The target is S-adenosylmethionine decarboxylase from Actinomycetaceae.

Target sequence: MFTYQSLVFKVHGASHDLLNARATVENTLRSIARQAGLHVVDSVTHLFSPQGISAALLLSESHVAMHTWPEEGGGYITLTTCKPVDEQNVERIEEAIRTAFHAMKVTRKTVDV

Starting minibinder sequence: GLSEKEERKQALNMMEAYGLSEEELEPLRKAKDYKDFVKKLAQKMYNDPKFRKRVQKIADEEDEEKTEPFYKYYYAFNKYADKKLKEEKEQ

All structures and outcomes here come from a structure prediction model, and real binding may differ.

The first candidate carries Glu7Lys/Phe77Tyr, and its predicted affinity rises sharply. Binder position 7, in helix 1, has no lasting contact with the target before or after. In helix 5, Phe77 rested against the target's His102, a contact that Tyr77 gives up. The gains appear nearby: the binder's Tyr74 now meets target Gly13, and its Tyr75 lies against target Glu72 and hydrogen bonds to the backbone of Glu71. Helix 5 may be settling differently, though neither swap can be credited alone. Both are carried forward in the best design so far.

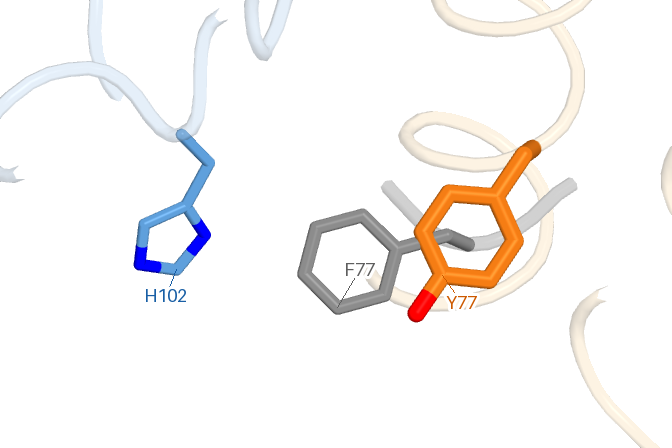
Phe77Tyr beside target His102, with the old side chain in gray, the new one in orange and target residues in blue. These views use one predicted model apiece and draw its polar contacts as dashes; the text counts only contacts that most of the models share.

Ala59Ile/Lys86Tyr gives a much poorer predicted binder. In helix 4, Ile59 keeps alanine's contact with target Met104 and adds packing and a backbone hydrogen bond to Lys105. Tyr86, however, cannot replace the salt bridge from Lys86 to target Asp17. The binder's Phe70, Tyr74 and Tyr75 also lose their contacts with target Met104, Gly13 and His16, respectively. The lost charge pair, the extra bulk at 59, or both could be responsible.

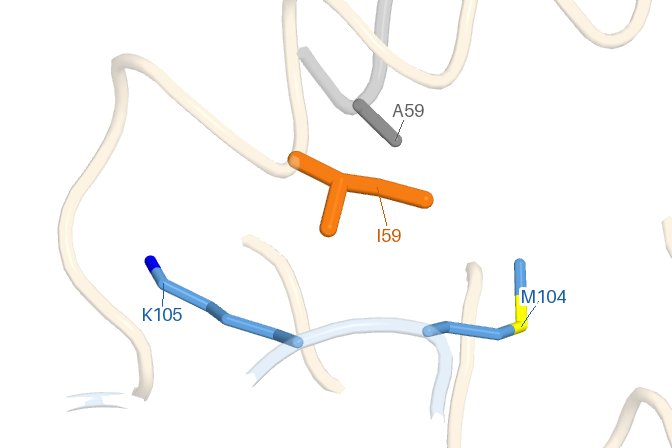
Ala59Ile with target Met104 and Lys105.

With Asn78His, the modelled interface deteriorates greatly. Asn78, in helix 5, hydrogen bonds to the backbone of target Gly13 and His102 and lies against Ala14 and Ser15, all loop residues. Histidine preserves these contacts and even adds packing on His102. Yet the binder's Tyr75 loses its hydrogen bond to the backbone of target Pro70, and its Asp82 loses one to Ser15. The larger ring probably fits between the loops only by displacing its neighbors.

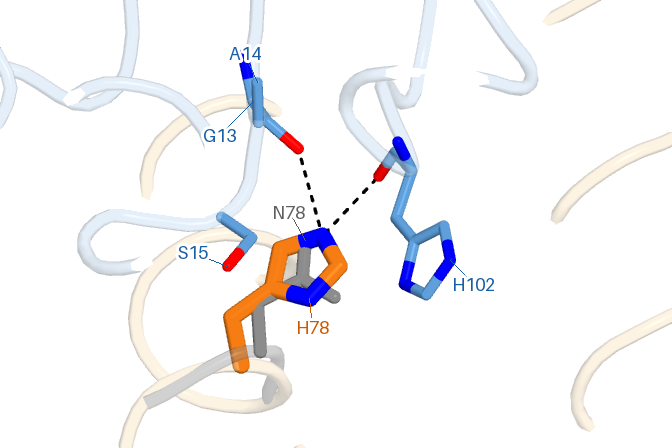
Asn78His among target Gly13, Ala14, Ser15 and His102.

The candidate with Phe70Leu/Tyr71His ranks lower than the best design so far. Both helix 5 positions still touch target Met104, and His71 adds a hydrogen bond to the target's His12 while remaining packed against it. The binder's Glu62 and Glu64 gain hydrogen bonds too, but its Tyr74 leaves target Gly13 and its Asp82 stops packing on Asp17. A smaller, more polar ring may cover this patch less well, although the paired swaps leave that uncertain.

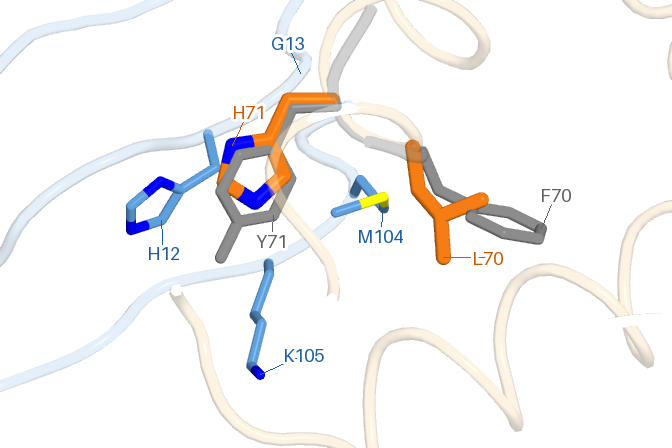
Phe70Leu/Tyr71His with target His12, Gly13, Met104 and Lys105.

Tyr46Lys is far inferior by the score. Tyr46 sits in helix 3 and makes no persistent contact with the target, yet with lysine there the model cannot place the binder reliably. No interface contact explains this. The aromatic ring may support the binder's own fold in a way that a flexible, charged chain cannot.

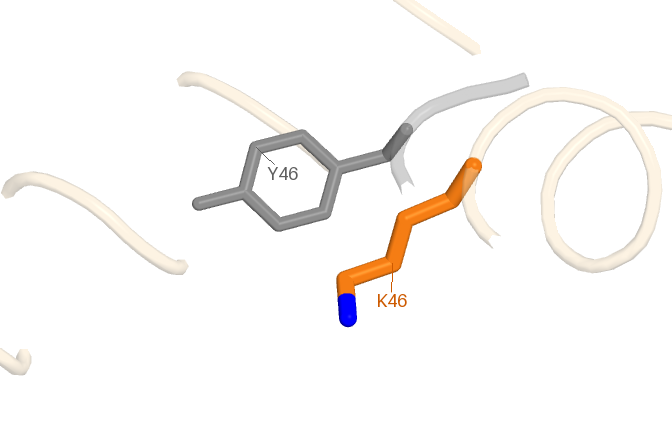
Tyr46Lys, with no target residue near enough to be drawn.

Under Glu64Leu/Tyr71Arg, predicted affinity falls steeply, and the binder has no dependable position on the target. In helix 5, Glu64 only grazed target His12, Lys105 and Thr107, while Tyr71 lay against His12 and Met104. The swaps remove a negative charge and add a positive one near the target's Lys105, and they take a ring away from Met104. Either change could plausibly disrupt the fit.

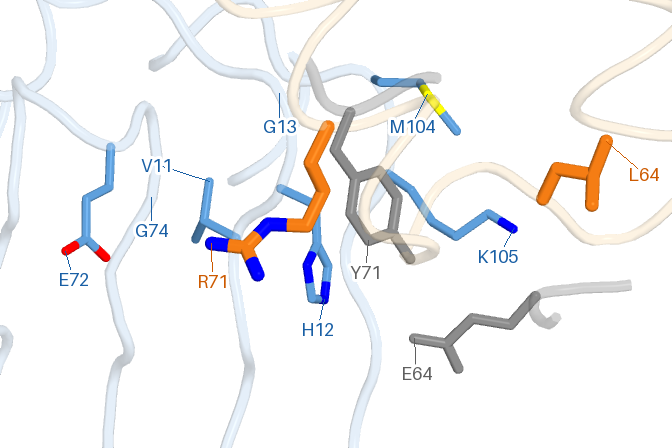
Glu64Leu/Tyr71Arg laid onto the earlier design's pose, near target His12, Gly13, Met104 and Lys105.

Next comes Glu64Gln/Asn78Gln, which ranks far lower and leaves the binding geometry uncertain. Glu64 had only marginal contacts, whereas Asn78 bridged the backbones of target Gly13 and His102. Glutamine offers the same amide one carbon farther out, which may overshoot those partners, but its effect is not separated from the loss of charge at 64.

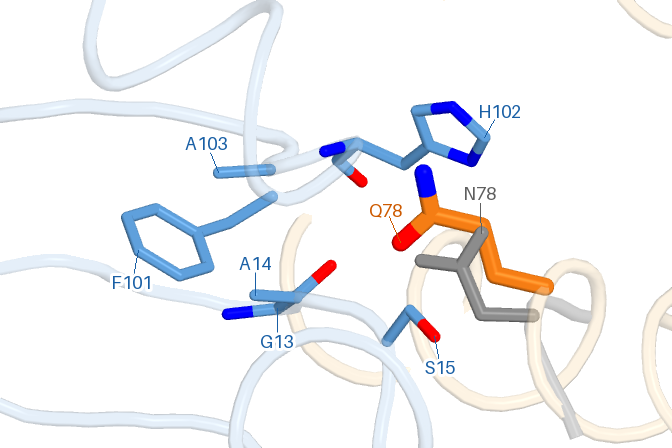
Asn78Gln laid onto the earlier design's pose, near target Gly13, Ala14, Ser15 and His102.

Tyr75Ile/Asn78Asp makes the modelled interface much worse, with no arrangement the model trusts. Tyr75 had lain against target His16, Glu71, Glu72 and Gly73, hydrogen bonding to the backbone of Pro70 and Glu71. Isoleucine has neither its reach nor its hydroxyl. Aspartate matches asparagine in size, but its side chain cannot donate a hydrogen bond to a backbone carbonyl. Two likely anchors are altered at once, so their shares of the damage are unknown.

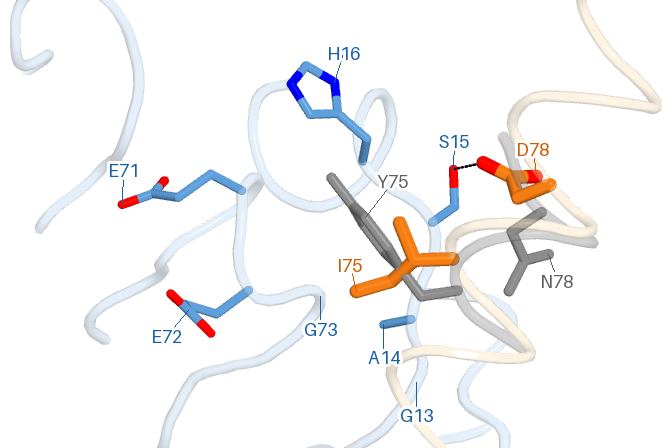
Tyr75Ile/Asn78Asp with target Gly13, Ala14, Ser15, His16, Glu71, Glu72 and Gly73.

Ala59Thr alone produces a far poorer predicted binder, one the model cannot dock with confidence. Ala59 had placed its methyl group against target Met104. Threonine, like the isoleucine tried earlier, is larger and branches close to the backbone. This suggests that there is little spare room here, or that helix 4 tolerates such branching badly.

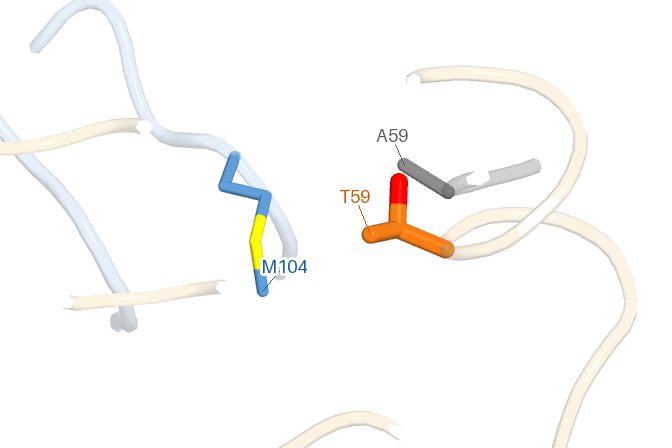
Ala59Thr next to target Met104.

For Asp82Asn, predicted affinity falls. Asp82, in helix 5, hydrogen bonds to target Ser15 and lies against Asp17, so removing its negative charge might seem helpful. Asn82 keeps the hydrogen bond and avoids the repulsion, but no longer packs on Asp17. Perhaps the charged carboxylate is the better partner for Ser15. Like charges in close proximity are not always worth removing.

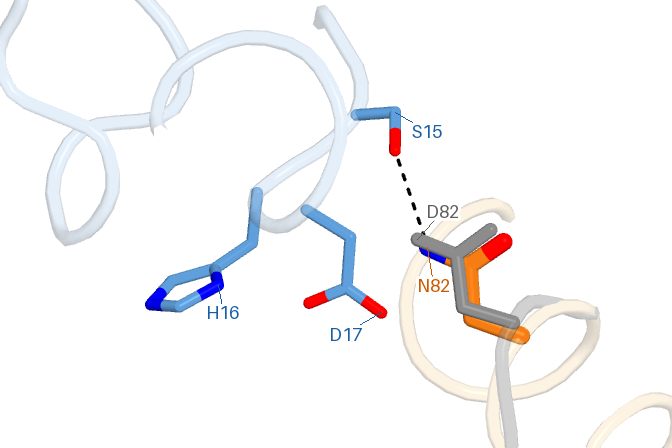
Asp82Asn with target Ser15, His16 and Asp17.

Asn78Gln/Asp82Ser is greatly inferior by the score, and no well-defined complex emerges. Both original binder residues touched target Ser15, and Asn78 also held the backbone of Gly13 and His102. Lengthening one side chain while shortening the other probably spoils the spacing of these hydrogen bonds, though neither swap is tested alone.

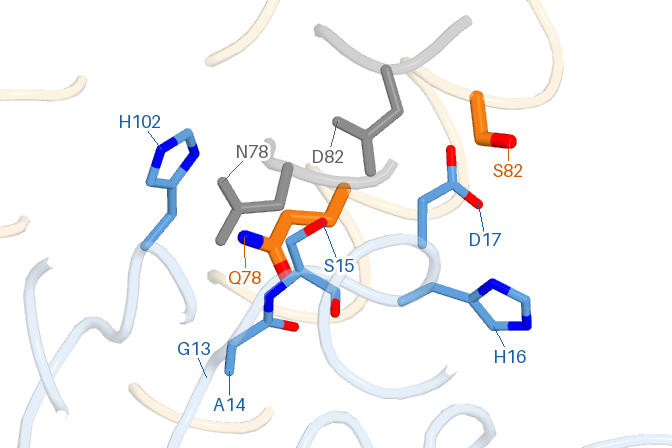
Asn78Gln/Asp82Ser with target Gly13, Ala14, Ser15, His16, Asp17 and His102.

Glu64Gln/Lys79Ser ranks lower. Gln64 still brushes target Lys105 and Thr107 but no longer His12, and binder position 79, in helix 5, has no stable target contact with either residue. Losing a negative charge near the target's lysine may matter, but such faint contacts explain little. The decline is milder than with Glu64Gln/Asn78Gln, which suggests that the swap at 78 contributed to that earlier drop.

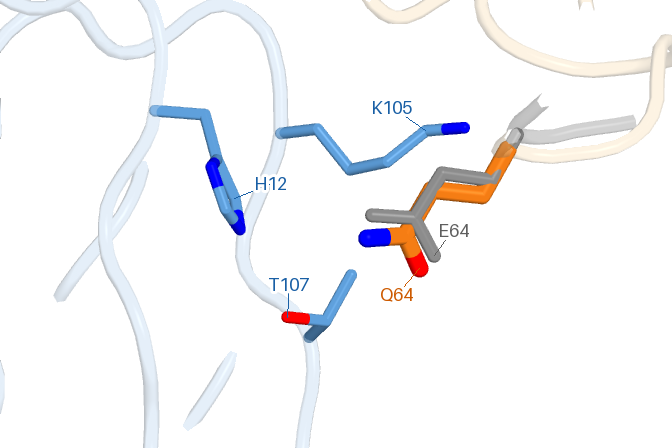
Glu64Gln with target His12, Lys105 and Thr107.

With Tyr34Lys/Phe70Leu, the modelled interface improves. Binder position 34, in helix 3, has no regular contact with the target in either form, and Leu70 packs on target Met104 as phenylalanine did. The binder's Tyr71 gains contact with target Lys105, while its Tyr74 loses Gly13. Leucine may keep the hydrophobic contact while letting the neighboring ring shift, although the benefit could also come from position 34. Its presence here points toward histidine as the likelier problem in Phe70Leu/Tyr71His. Both swaps join the best design so far.

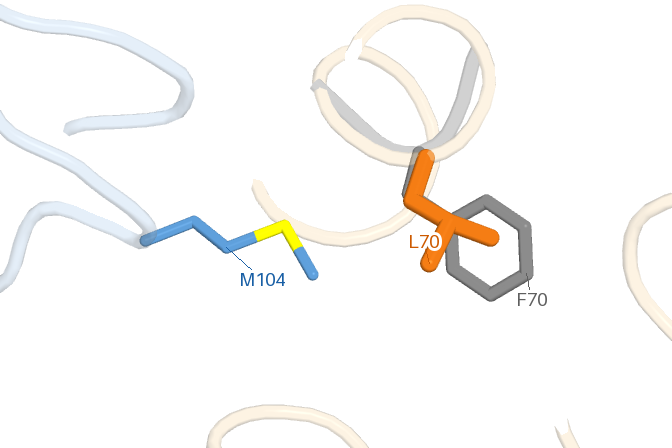
Phe70Leu against target Met104.

Leu70Ile/Asn78Tyr sends predicted affinity down sharply, and the binder's placement becomes unreliable. Isoleucine changes the shape of the side chain that met target Met104, while tyrosine puts a large ring where a small amide linked the Gly13 and His102 loops. Crowding at 78 would agree with the histidine result, but isoleucine may contribute as well.

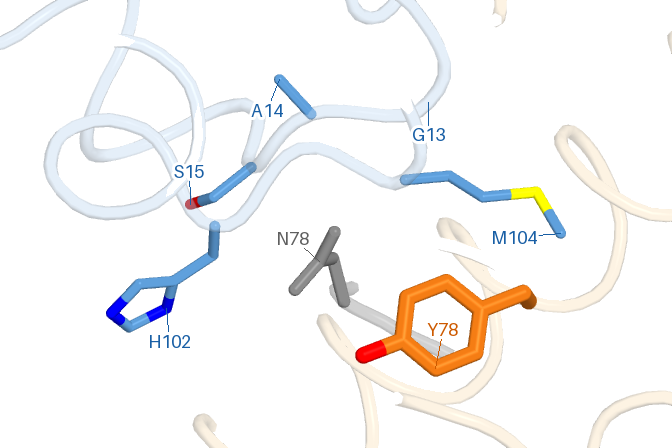
Asn78Tyr laid onto the earlier design's pose, near target Gly13, Ala14, Ser15, His102 and Met104.

Tyr71Phe yields a better predicted binder. The swap removes only a hydroxyl, and the ring still rests on target His12, Met104 and Lys105. The binder's Glu64 now engages the target's strands, forming a salt bridge with Lys10, packing on His12 and hydrogen bonding to Thr107. A fully nonpolar ring seems to suit this surface and may let Glu64 move closer. The swap is kept in the best design so far.

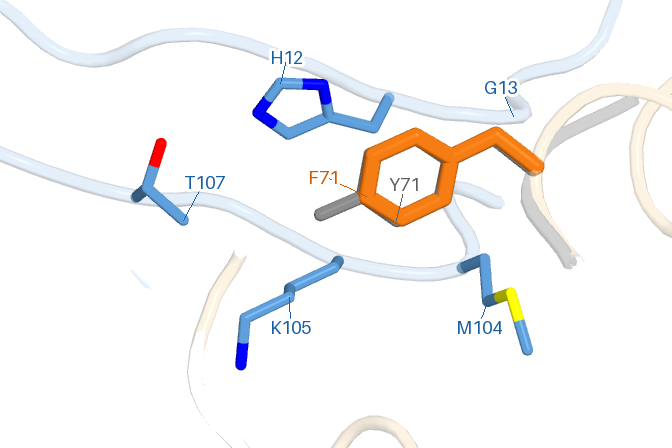
Tyr71Phe with target His12, Gly13, Met104, Lys105 and Thr107.

The Glu4Lys candidate ranks much lower. Neither residue at this helix 1 position has a sustained contact with the target. Even so, the binder's Glu64 loses its packing and hydrogen bond with target Thr107, and its Thr67 leaves Met104, while its Gln56 gains a hydrogen bond to the backbone of Ala103. The charge reversal apparently acts indirectly, and the contacts do not show how.

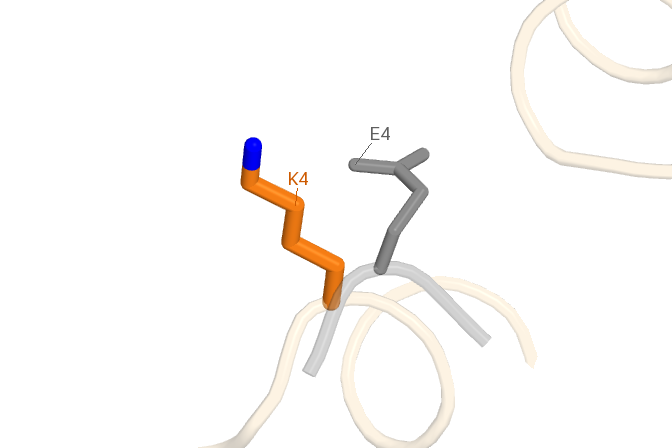
Glu4Lys, with no target residue within drawing range.

With Phe71Asn/Asn78Trp, the modelled interface deteriorates severely, and the model finds no convincing way to seat the binder. Asn71 is small and polar where a ring covered target His12, Met104 and Lys105. Trp78 is very bulky where an amide fitted between the target's loops. Each probably mismatches its site, though their effects cannot be separated.

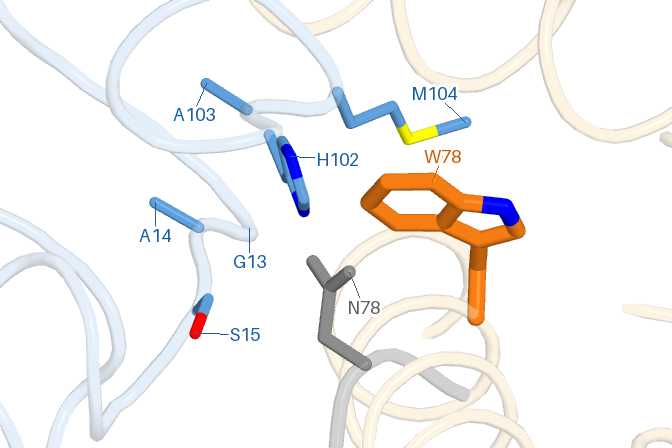
Asn78Trp laid onto the earlier design's pose, near target Gly13, Ala14, Ser15, His102, Ala103 and Met104.

Tyr46Leu/Asp82Glu is far inferior by the score, with the binder's position again unresolved. Glutamate keeps the charge of Asp82, but its extra length could misalign the hydrogen bond to target Ser15 or press the charge toward Asp17. Replacing Tyr46 was already damaging once, despite its lack of steady target contacts, so leucine there might be sufficient to explain the result.

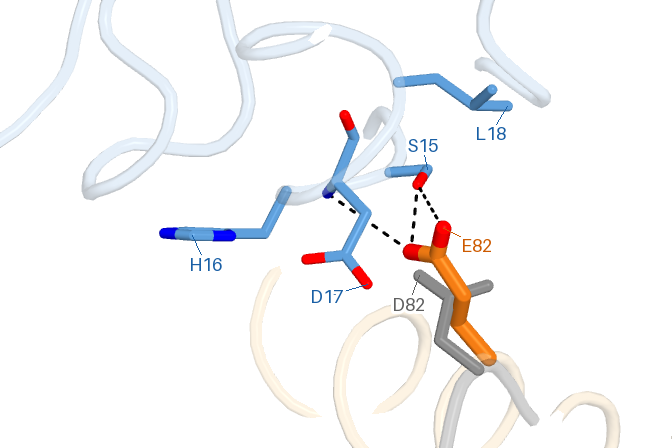
Asp82Glu with target Ser15, His16, Asp17 and Leu18.

Phe71Thr brings a large fall in predicted affinity. Threonine still touches target His12 but no longer reaches Met104 or Lys105. The binder's Gln56 also loses its hydrogen bond to the backbone of Met104, and its Glu64 lets go of Thr107. This single swap suggests that a broad ring at 71 both covers the target's strands and steadies the contacts around it.

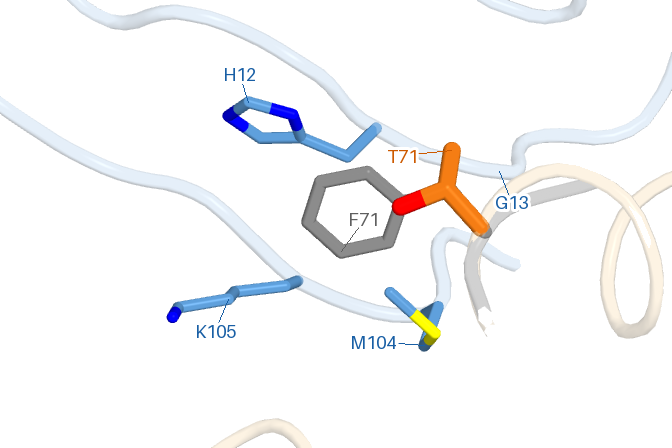
Phe71Thr with target His12, Gly13, Met104 and Lys105.

The best design overall carries Glu7Lys/Tyr34Lys/Phe70Leu/Tyr71Phe/Phe77Tyr. It ranks far above the starting design, and its interface is predicted with confidence.

Final sequence: GLSEKEKRKQALNMMEAYGLSEEELEPLRKAKDKKDFVKKLAQKMYNDPKFRKRVQKIADEEDEEKTEPLFKYYYAYNKYADKKLKEEKEQ

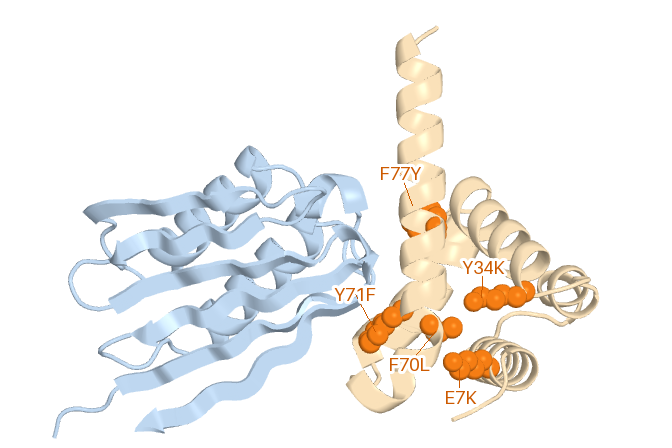
The final complex, with the target in pale blue, the binder in pale orange and side chains that differ from the start as orange spheres.

The predictions favor a binder that surrounds the target's Met104 with snug, largely nonpolar packing, supplied here by Ala59, Thr67, Leu70, Phe71 and Tyr74. Position 59 does best as a small alanine. Position 71 does best as a nonpolar aromatic ring spanning target His12, Met104 and Lys105. Beside this patch, the binder's Gln56, Ala59 and Glu62 hydrogen bond along the target strand at Met104 and Lys105, and a glutamate at 64 pairs with target Lys10 and Thr107.

Farther along helix 5, the predictions favor precisely sized polar groups: Tyr75 reaching the backbone of target Pro70 and Glu71, Asn78 bridging Gly13 and His102, Asp82 meeting Ser15, and Lys86 pairing with Asp17. Every candidate that replaces Asn78 ranks far lower, although only histidine is tried alone, and the evidence for Glu64, Tyr75 and Lys86 rests on contacts and paired swaps. The predictions disfavor branched bulk at 59, small or polar replacements for the ring at 71, larger side chains at 78 and neutralizing Asp82. They also favor keeping the binder's Glu4 and Tyr46, which appear to matter without holding the target directly.